Review of a minibinder against ferredoxin-thioredoxin reductase

The target is the catalytic chain of ferredoxin-thioredoxin reductase from Synechocystis sp.

Target sequence: MTSSDTQNNKTLAAMKNFAEQYAKRTDTYFCSDLSVTAVVIEGLARHKEELGSPLCPCRHYEDKEAEVKNTFWNCPCVPMRERKECHCMLFLTPDNDFAGDAQDIPMETLEEVKASMA

Starting binder sequence: NNYLFESRKEAEEFFEDEIDININVVRRKLGKLVSEKELEKLKKRLLRFVAGYIDDIVYNSKSIDDTFDKIGEFYREMFKRSDKFIEEVRARN

Predicted starting complex, target first:
Amino acid sequence: MTSSDTQNNKTLAAMKNFAEQYAKRTDTYFCSDLSVTAVVIEGLARHKEELGSPLCPCRHYEDKEAEVKNTFWNCPCVPMRERKECHCMLFLTPDNDFAGDAQDIPMETLEEVKASMA
Amino acid sequence: NNYLFESRKEAEEFFEDEIDININVVRRKLGKLVSEKELEKLKKRLLRFVAGYIDDIVYNSKSIDDTFDKIGEFYREMFKRSDKFIEEVRARN
């Protein structure tokens, strides 16, 4: 593992831990299809490494650096904090048709998604 | 109350990791224009700066979402200071 690969794995683990804690503390759940959850968490980690903060990976931006700096769409984004609106389907309220019953995701699942996108 | 961090020490460790990620972004943007010694100076300044936020974040937050609101305030200031550093380095070259 190079120094860069080690930092990327640390960031992926940090985003996993954040997502699990946040779901538990806000009474939200991951998607019933954990592959969706894994893709979103990988995207958050990638944006955090590239941009310095976990900018929402599920939106189009004209200027990602500007969006990171104003923080509105940095996960957990303002819509999620204020209204429990997660556009990535990462944090779903229990009444959402796509909500599963999990608030944890195996690290191995995230590693597989990351490897498939290399 | 401690909605994200169980102690001030845990928060200090979290923010040092966050600052390190920011330093990596600055390093990539400046490349050969900046030395590791200069980046370490920036890191020390950011660590001193975040110390002013840590007690408020750890002890005065009203919810996990309020914690993240306050963390966002720190990030906006950190990015502003990092951008100023980048501008200063580029201006001297």
């Amino acid at each position: 593992m190079t120094s860069s690969d080690t930092q990327n794995n640390k960031t992926l683990a940090a985003m996993k831990n954040f997502a699990e804690q946040y779901a538990k503390r806000t009474d939200t759940y991951f998607c019933s299809d954990l592959s969706v959850t894994a893709v979103v968490i990988e995207g958050l980690a990638r944006h955090k490494e590239e941009l310095g903060s976990p900018l929402c990976p599920c939106r189009h931006y004209e200027d990602k650096e500007a969006e990171v700096k104003n923080t509105f769409w940095n996960c957990p984004c303002v819509p999620m904090r204020e209204r429990k609106e997660c556009h990535c389907m990462l944090f779903l309220t229990p009444d959402n048709d796509f909500a599963g019953d999990a608030q944890d995701i195996p690290m191995e699942t995230l590693e597989e998604v990351k490897a498939s996108m290399a | 109350n401690n909605y994200l961090f169980e102690s001030r020490k845990e928060a200090e460790e979290f923010f040092e990791d966050e600052i390190d990620i920011n330093i990596n972004v600055v390093r990539r943007k400046l490349g050969k224009l900046v030395s590791e010694k200069e980046l370490e100076k920036l890191k020390k300044r950011l660590l001193r700066f975040v110390a002013g936020y840590i007690d408020d974040i750890v002890y005065n937050s009203k919810s996990i979402d309020d914690t993240f609101d306050k963390i966002g305030e720190f990030y906006r200031e950190m990015f502003k200071r990092s951008d100023k550093f980048i501008e200063e380095v580029r201006a001297r070259n």

All structures and outcomes here come from computer models assessed where the two proteins meet, and none is measured.

Step 1 changes the starting binder, the first reference, from Ser7 to Asp, Arg76 to Lys and Phe79 to His. Predicted affinity falls sharply. On binder helix 3, Lys76 still lies against target Asn70 and Thr71 but lacks the arginine's hydrogen bond to Thr71. His79 keeps target Val68, leaves Lys69, and gains contact with Gly52 and a hydrogen bond to Ser53. Loop position 7 has no lasting contact either way. The helix 3 changes are the likelier cause, though their effects cannot be separated, and all three are dropped.

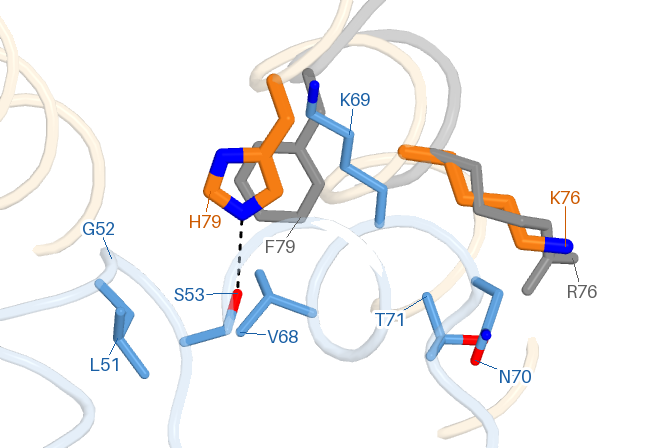
Phe79 to His and Arg76 to Lys, with old side chains gray, new ones orange, and target residues including Ser53, Val68, Lys69 and Thr71 blue. Only one of the repeated predictions is pictured each time, with dashes for its possible hydrogen bonds; some don't hold up in repeat predictions, and the text doesn't count them.

Step 2 changes Phe68 to Val on helix 3, and computed binding holds about level. The ring rests on target Phe18, Tyr22, Pro76 and Arg81, whereas valine reaches only Pro76 and Arg81. Binder Leu4 comes into contact with target Phe18, which may make up for some of the lost hydrophobic surface. The reference keeps Phe68.

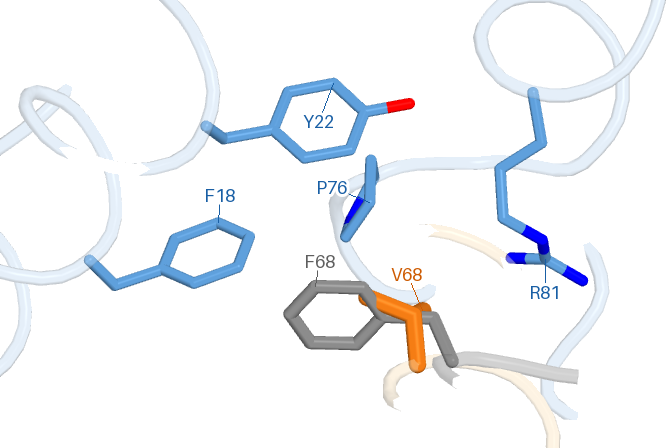
Phe68 to Val beside target Phe18, Tyr22, Pro76 and Arg81.

Step 3, Ser35 to Thr in a binder loop, leaves predicted affinity essentially unchanged. Neither small hydroxyl side chain engages the target. Binder Arg76 slips off target Asn70 at no apparent cost, and the change is not kept.

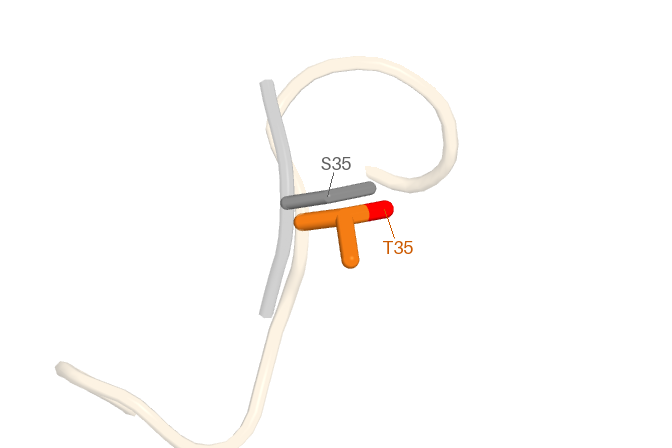
Ser35 to Thr, with no target residue near enough to show.

Step 4 changes Met78 to Arg on helix 3 and gives a better predicted binder. Methionine has no stable contact, but arginine hydrogen bonds to the backbone of target Gly52 and to Ser53. Its long side chain, tipped with hydrogen-bond donors, seems well suited to the oxygen atoms of this target loop. Neighbouring binder Phe79 also settles against the same residues, while binder Arg76 leaves target Asn70. This design becomes the reference.

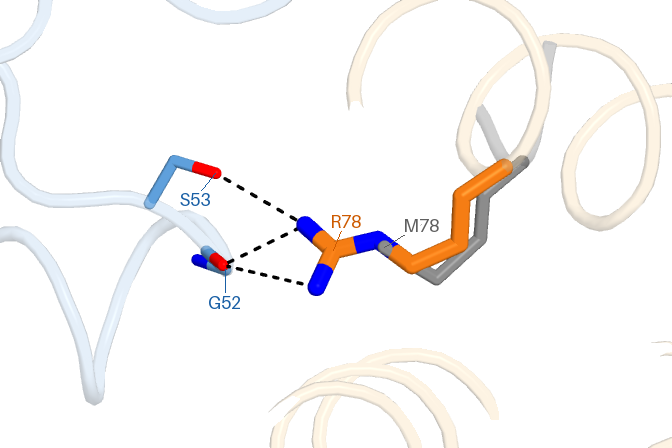
Met78 to Arg beside target Gly52 and Ser53.

In step 5, Arg28 to Lys on helix 1 is about equal by the score. Arginine hydrogen bonds to the backbone of target Glu49 and Glu50, and lysine keeps the charge without those bonds. They may be worth little, or a new contact between binder Ile21 and target Glu49 may offset their loss. Arg28 stays.

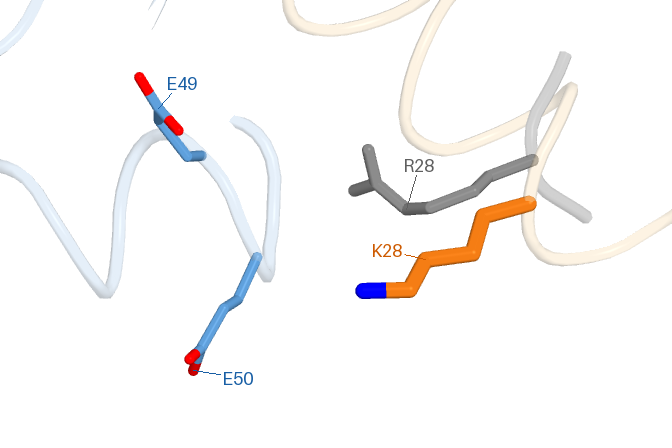
Arg28 to Lys near target Glu49 and Glu50.

Step 6 combines Leu4 to Asp, Ile64 to Gln and Phe68 to Asp, and computed binding goes down steeply. Binder loop position 4 loses its packing and backbone hydrogen bond with target Gln21. On helix 3, Gln64 keeps target Arg25 but loses Tyr22, and Asp68 trades target Phe18, Tyr22 and Pro76 for a salt bridge with Arg25. Binder Asp65 also lets go of target Tyr22 and Arg81. Polar groups probably cover this largely hydrophobic patch poorly, but no single change can be blamed. None is carried forward.

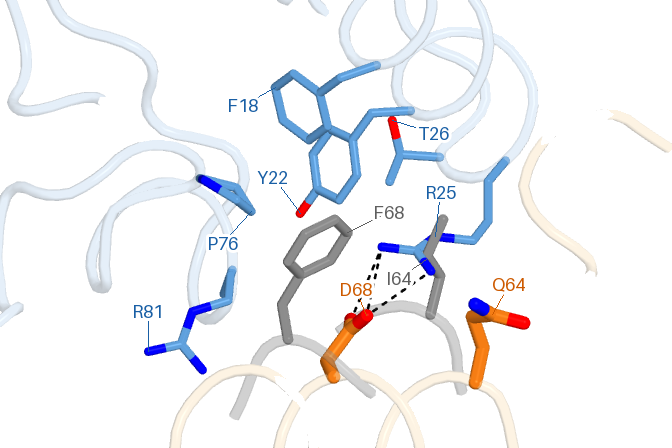
Phe68 to Asp and Ile64 to Gln, with target residues including Phe18, Tyr22, Arg25 and Pro76.

Step 7, Arg78 to His, yields a poorer predicted binder. The hydrogen bonds to target Gly52 and Ser53 disappear, presumably because histidine is too short to span the gap. Binder Tyr75 now leans on target Ser53, which evidently does not compensate. The reference retains Arg78.

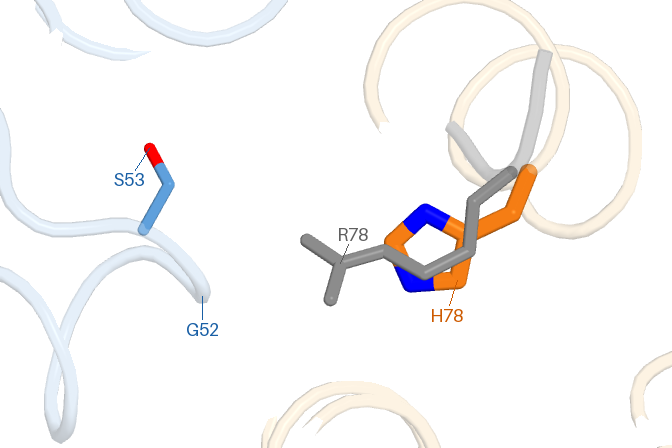
Arg78 to His beside target Gly52 and Ser53.

Step 8 changes Ile64 to Tyr, and the result is far inferior by the score. Tyrosine keeps the isoleucine's contacts with target Tyr22 and Arg25 and adds Thr26. Next door, however, binder Asp65 loses its hydrogen bond to target Tyr22 and its close fit against Tyr22 and Arg81, forming a salt bridge with Arg81 instead. The bulky ring may disturb how this end of helix 3 sits, even though it touches more of the target. Ile64 stays.

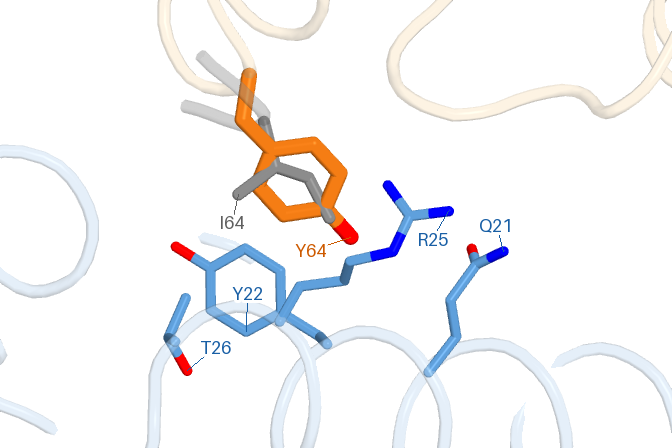
Ile64 to Tyr among target Gln21, Tyr22, Arg25 and Thr26.

With step 9, Tyr75 to Lys on helix 3, predicted affinity rises. Tyrosine only grazes target Ser53, Pro54 and Thr71, whereas lysine hydrogen bonds to Ser53. Binder Arg78 gives up its own bond to that serine but keeps target Gly52, and binder Arg76 regains target Asn70. A flexible donor appears to serve this loop better than a loosely placed ring. Lys75 enters the reference.

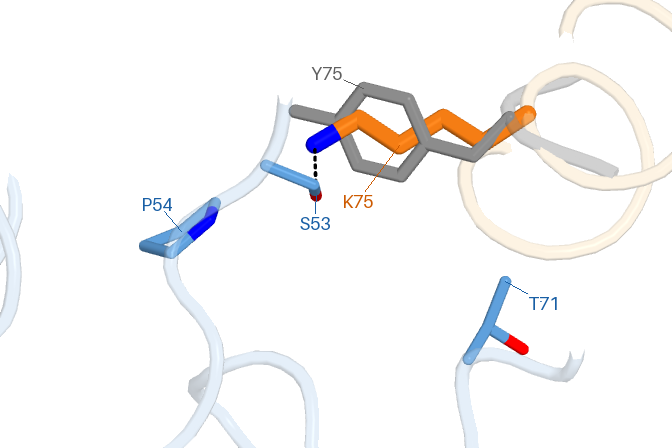
Tyr75 to Lys near target Ser53, Pro54 and Thr71.

Step 10 changes Glu40 to Lys on helix 2, and computed binding goes down. Neither residue has a lasting target contact. Elsewhere, binder Leu4 loses its backbone hydrogen bond to target Gln21, binder Asp17 its salt bridge with target Lys10, and binder Phe79 its contact with target Gly52. The charge reversal may act indirectly, but the contacts do not show how. It is discarded.

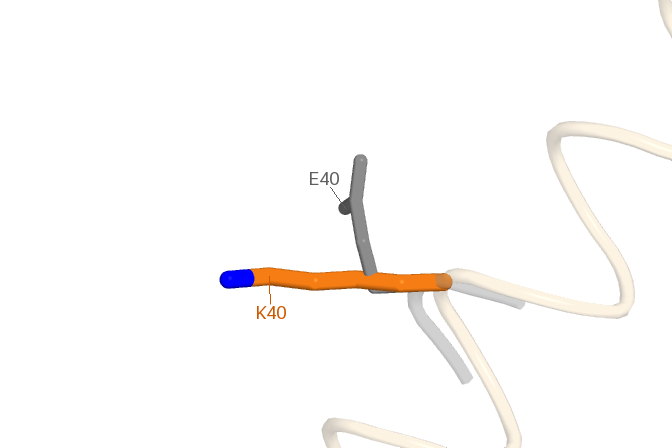
Glu40 to Lys, with no target residue close enough to draw.

Step 11, Ala51 to Glu on helix 2, makes no clear difference to predicted affinity. The position stays out of the interface. Target Arg25 exchanges its hydrogen bond with binder Tyr3 for bonds with binder Asn1 and Asn2, suggesting that the binder's N-terminus has several comparable arrangements. The reference is unchanged.

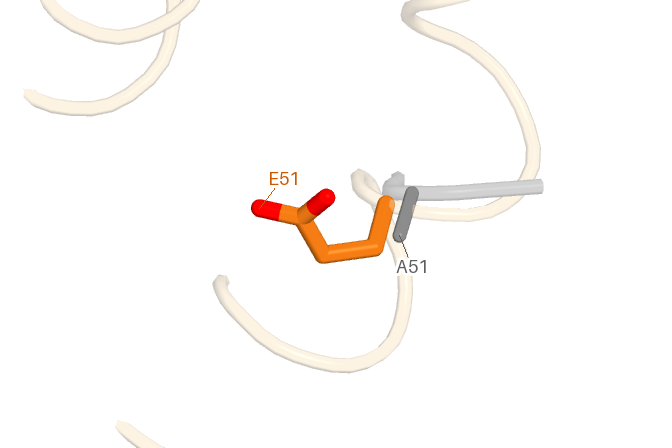
Ala51 to Glu, with no target residue in drawing range.

Step 12 changes Val25 to Ile on helix 1 and produces a poorer predicted binder. Both side chains sit against target Leu51. With isoleucine, binder Ile21 leaves target Gly52, and hydrogen bonds are lost from binder Arg28 to target Glu49 and from binder Leu4 to target Gln21. The extra carbon may push helix 1 out of a snug fit. Val25 is retained.

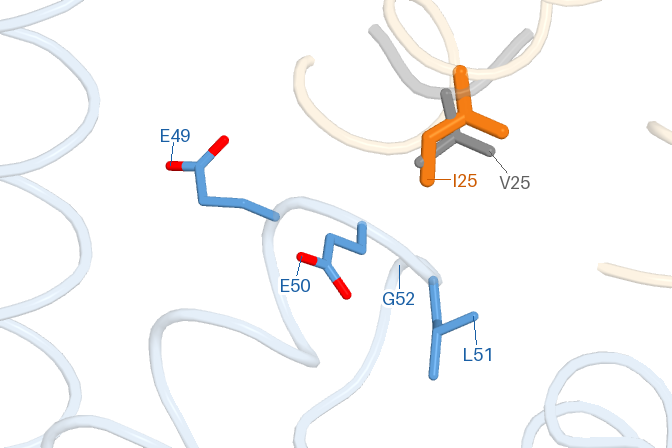
Val25 to Ile beside target Glu49, Glu50, Leu51 and Gly52.

Step 13 brings together Phe49 to Leu, Ser63 to Asp and Phe74 to Trp, and computed binding goes up slightly. These binder positions lie in helix 2, a loop and helix 3, respectively, and none holds a target contact before or after. The contacts do not explain the gain, which might arise within the binder's own fold. All three pass into the reference, with no individual credit.

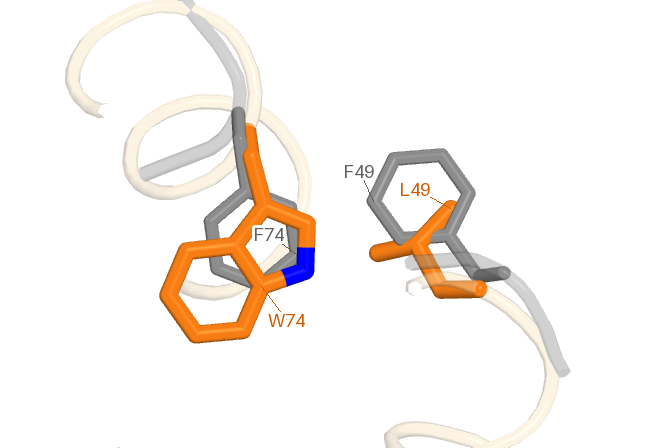
Phe49 to Leu and Phe74 to Trp, with no target residue near enough to appear.

Step 14 changes Ile64 to Tyr, Gly72 to Asn and Arg78 to Asn, all on helix 3. Predicted affinity falls a long way. Tyr64 still meets target Tyr22 and Arg25, and Asn72 rests on target Thr71, which glycine only brushes. Asn78 loses the bond to the backbone of target Gly52, and binder Tyr3 and Leu4 lose their backbone bonds to the target. Steps 7 and 8 make positions 78 and 64 plausible causes, while the effect of Asn72 is unknown. The set is dropped.

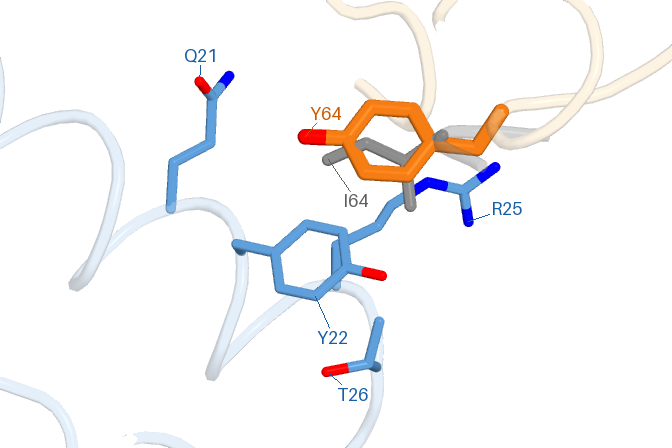
Ile64 to Tyr with target Gln21, Tyr22, Arg25 and Thr26.

Step 15, Phe79 to Tyr, is on a par with the reference by the score. The ring stays on target Val68 and Lys69, while packing against target Gly52 and Ser53 gives way to hydrogen bonds with the Leu51 backbone and with Ser53. Those bonds may only repay the cost of taking the hydroxyl out of water. Phe79 remains.

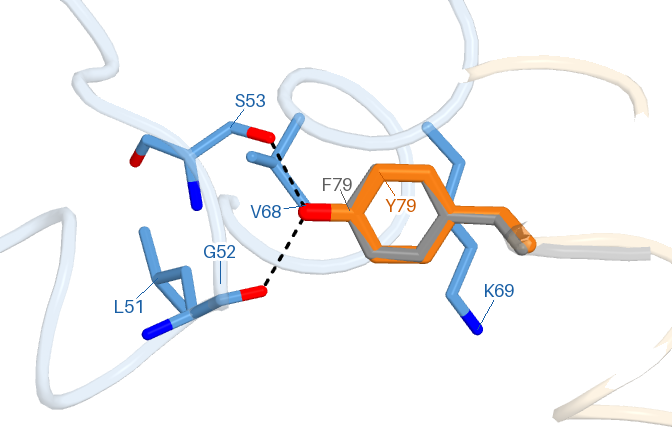
Phe79 to Tyr among target Leu51, Gly52, Ser53, Val68 and Lys69.

Step 16, Phe79 to Asp, gives a much poorer predicted binder. Phenylalanine spans target Gly52, Ser53, Val68 and Lys69, whereas aspartate scarcely reaches Val68. Target Ser53 also switches its hydrogen bond from binder Lys75 back to Arg78. A short, charged side chain probably leaves bare the surface that the ring covers, and the change is not kept.

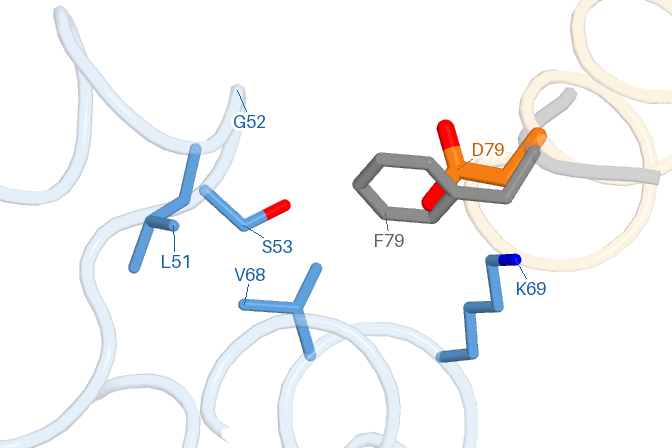
Phe79 to Asp among target Leu51, Gly52, Ser53, Val68 and Lys69.

Step 17 combines Glu18 to Gln, Asp65 to Trp and Arg76 to Gln, and is greatly inferior by the score. In the reference, binder Glu18 on helix 1 forms a salt bridge with target Lys48, while binder Asp65 and Arg76 on helix 3 hydrogen bond to target Tyr22 and Thr71, respectively. The altered binder cannot be placed reliably on the target, so its contacts are unknown. Lost polar pairings or the bulk of tryptophan could be responsible. The reference stands.

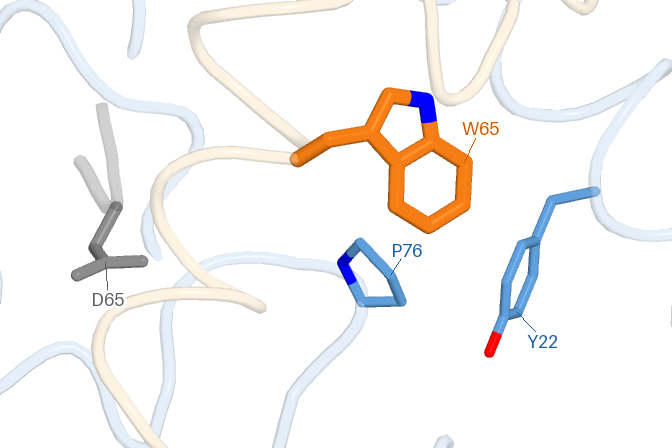
Asp65 to Trp near target Tyr22 and Pro76, with the old binder laid onto the new pose.

In step 18, Val25 to Ala sends computed binding far down. Alanine loses the contact with target Leu51, and binder Ile21 comes away from target Gln7. Together with step 12, this suggests a site with a narrow size tolerance, where alanine is too small and isoleucine too large. Valine stays.

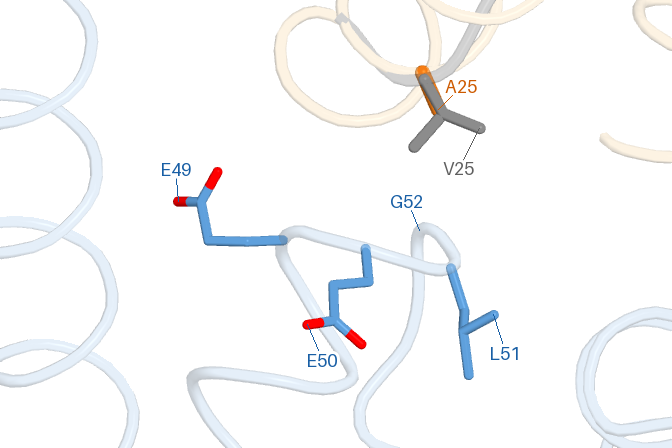
Val25 to Ala beside target Glu49, Glu50, Leu51 and Gly52.

The best design overall is the reference from step 13, carrying Met78 to Arg, Tyr75 to Lys, Phe49 to Leu, Ser63 to Asp and Phe74 to Trp. It is a far better predicted binder than the start, and its interface is modelled with confidence.

Final binder sequence: NNYLFESRKEAEEFFEDEIDININVVRRKLGKLVSEKELEKLKKRLLRLVAGYIDDIVYNSKDIDDTFDKIGEWKRERFKRSDKFIEEVRARN

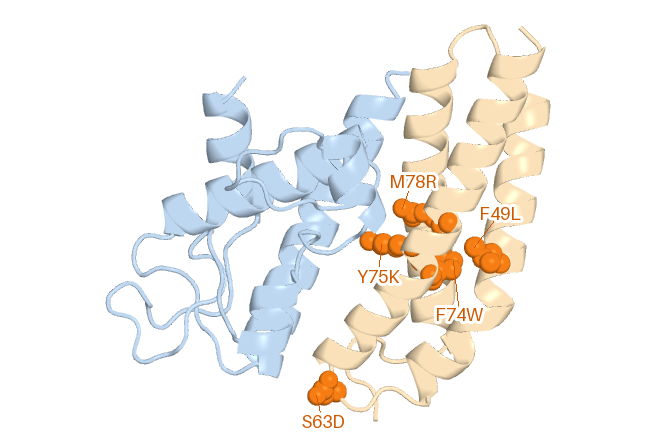
The whole final complex, with the target pale blue, the binder pale orange and side chains that differ from the start as orange spheres.

The predictions favor a binder that holds this target with helices 1 and 3. The clearest gains come from long hydrogen-bond donors facing the target's Gly52 and Ser53 loop, namely arginine at binder position 78 and lysine at 75. Binder position 79 does best with phenylalanine or tyrosine against target Val68 and Lys69, and position 25 with valine against target Leu51. Around target Phe18, Tyr22 and Pro76, the models favor binder Ile64 and a hydrophobic residue at 68, where valine does about as well as phenylalanine.

The favored design also keeps the hydrogen bonds of binder Asp65 and Arg76, and salt bridges from binder Asp17, Glu18, Lys29, Asp69 and Asp83 to target Lys10, Lys48, Glu65, Arg81 and Lys69, respectively, though none of these binder residues is changed alone. Lysine at binder position 28, threonine at 35 and glutamate at 51 are tolerated without benefit. The predictions argue against shortening binder Arg78, resizing Val25, and placing tyrosine at 64, aspartate at 79 or lysine at 40. They also disfavor making positions 4, 64 and 68 polar together, even when a new salt bridge results.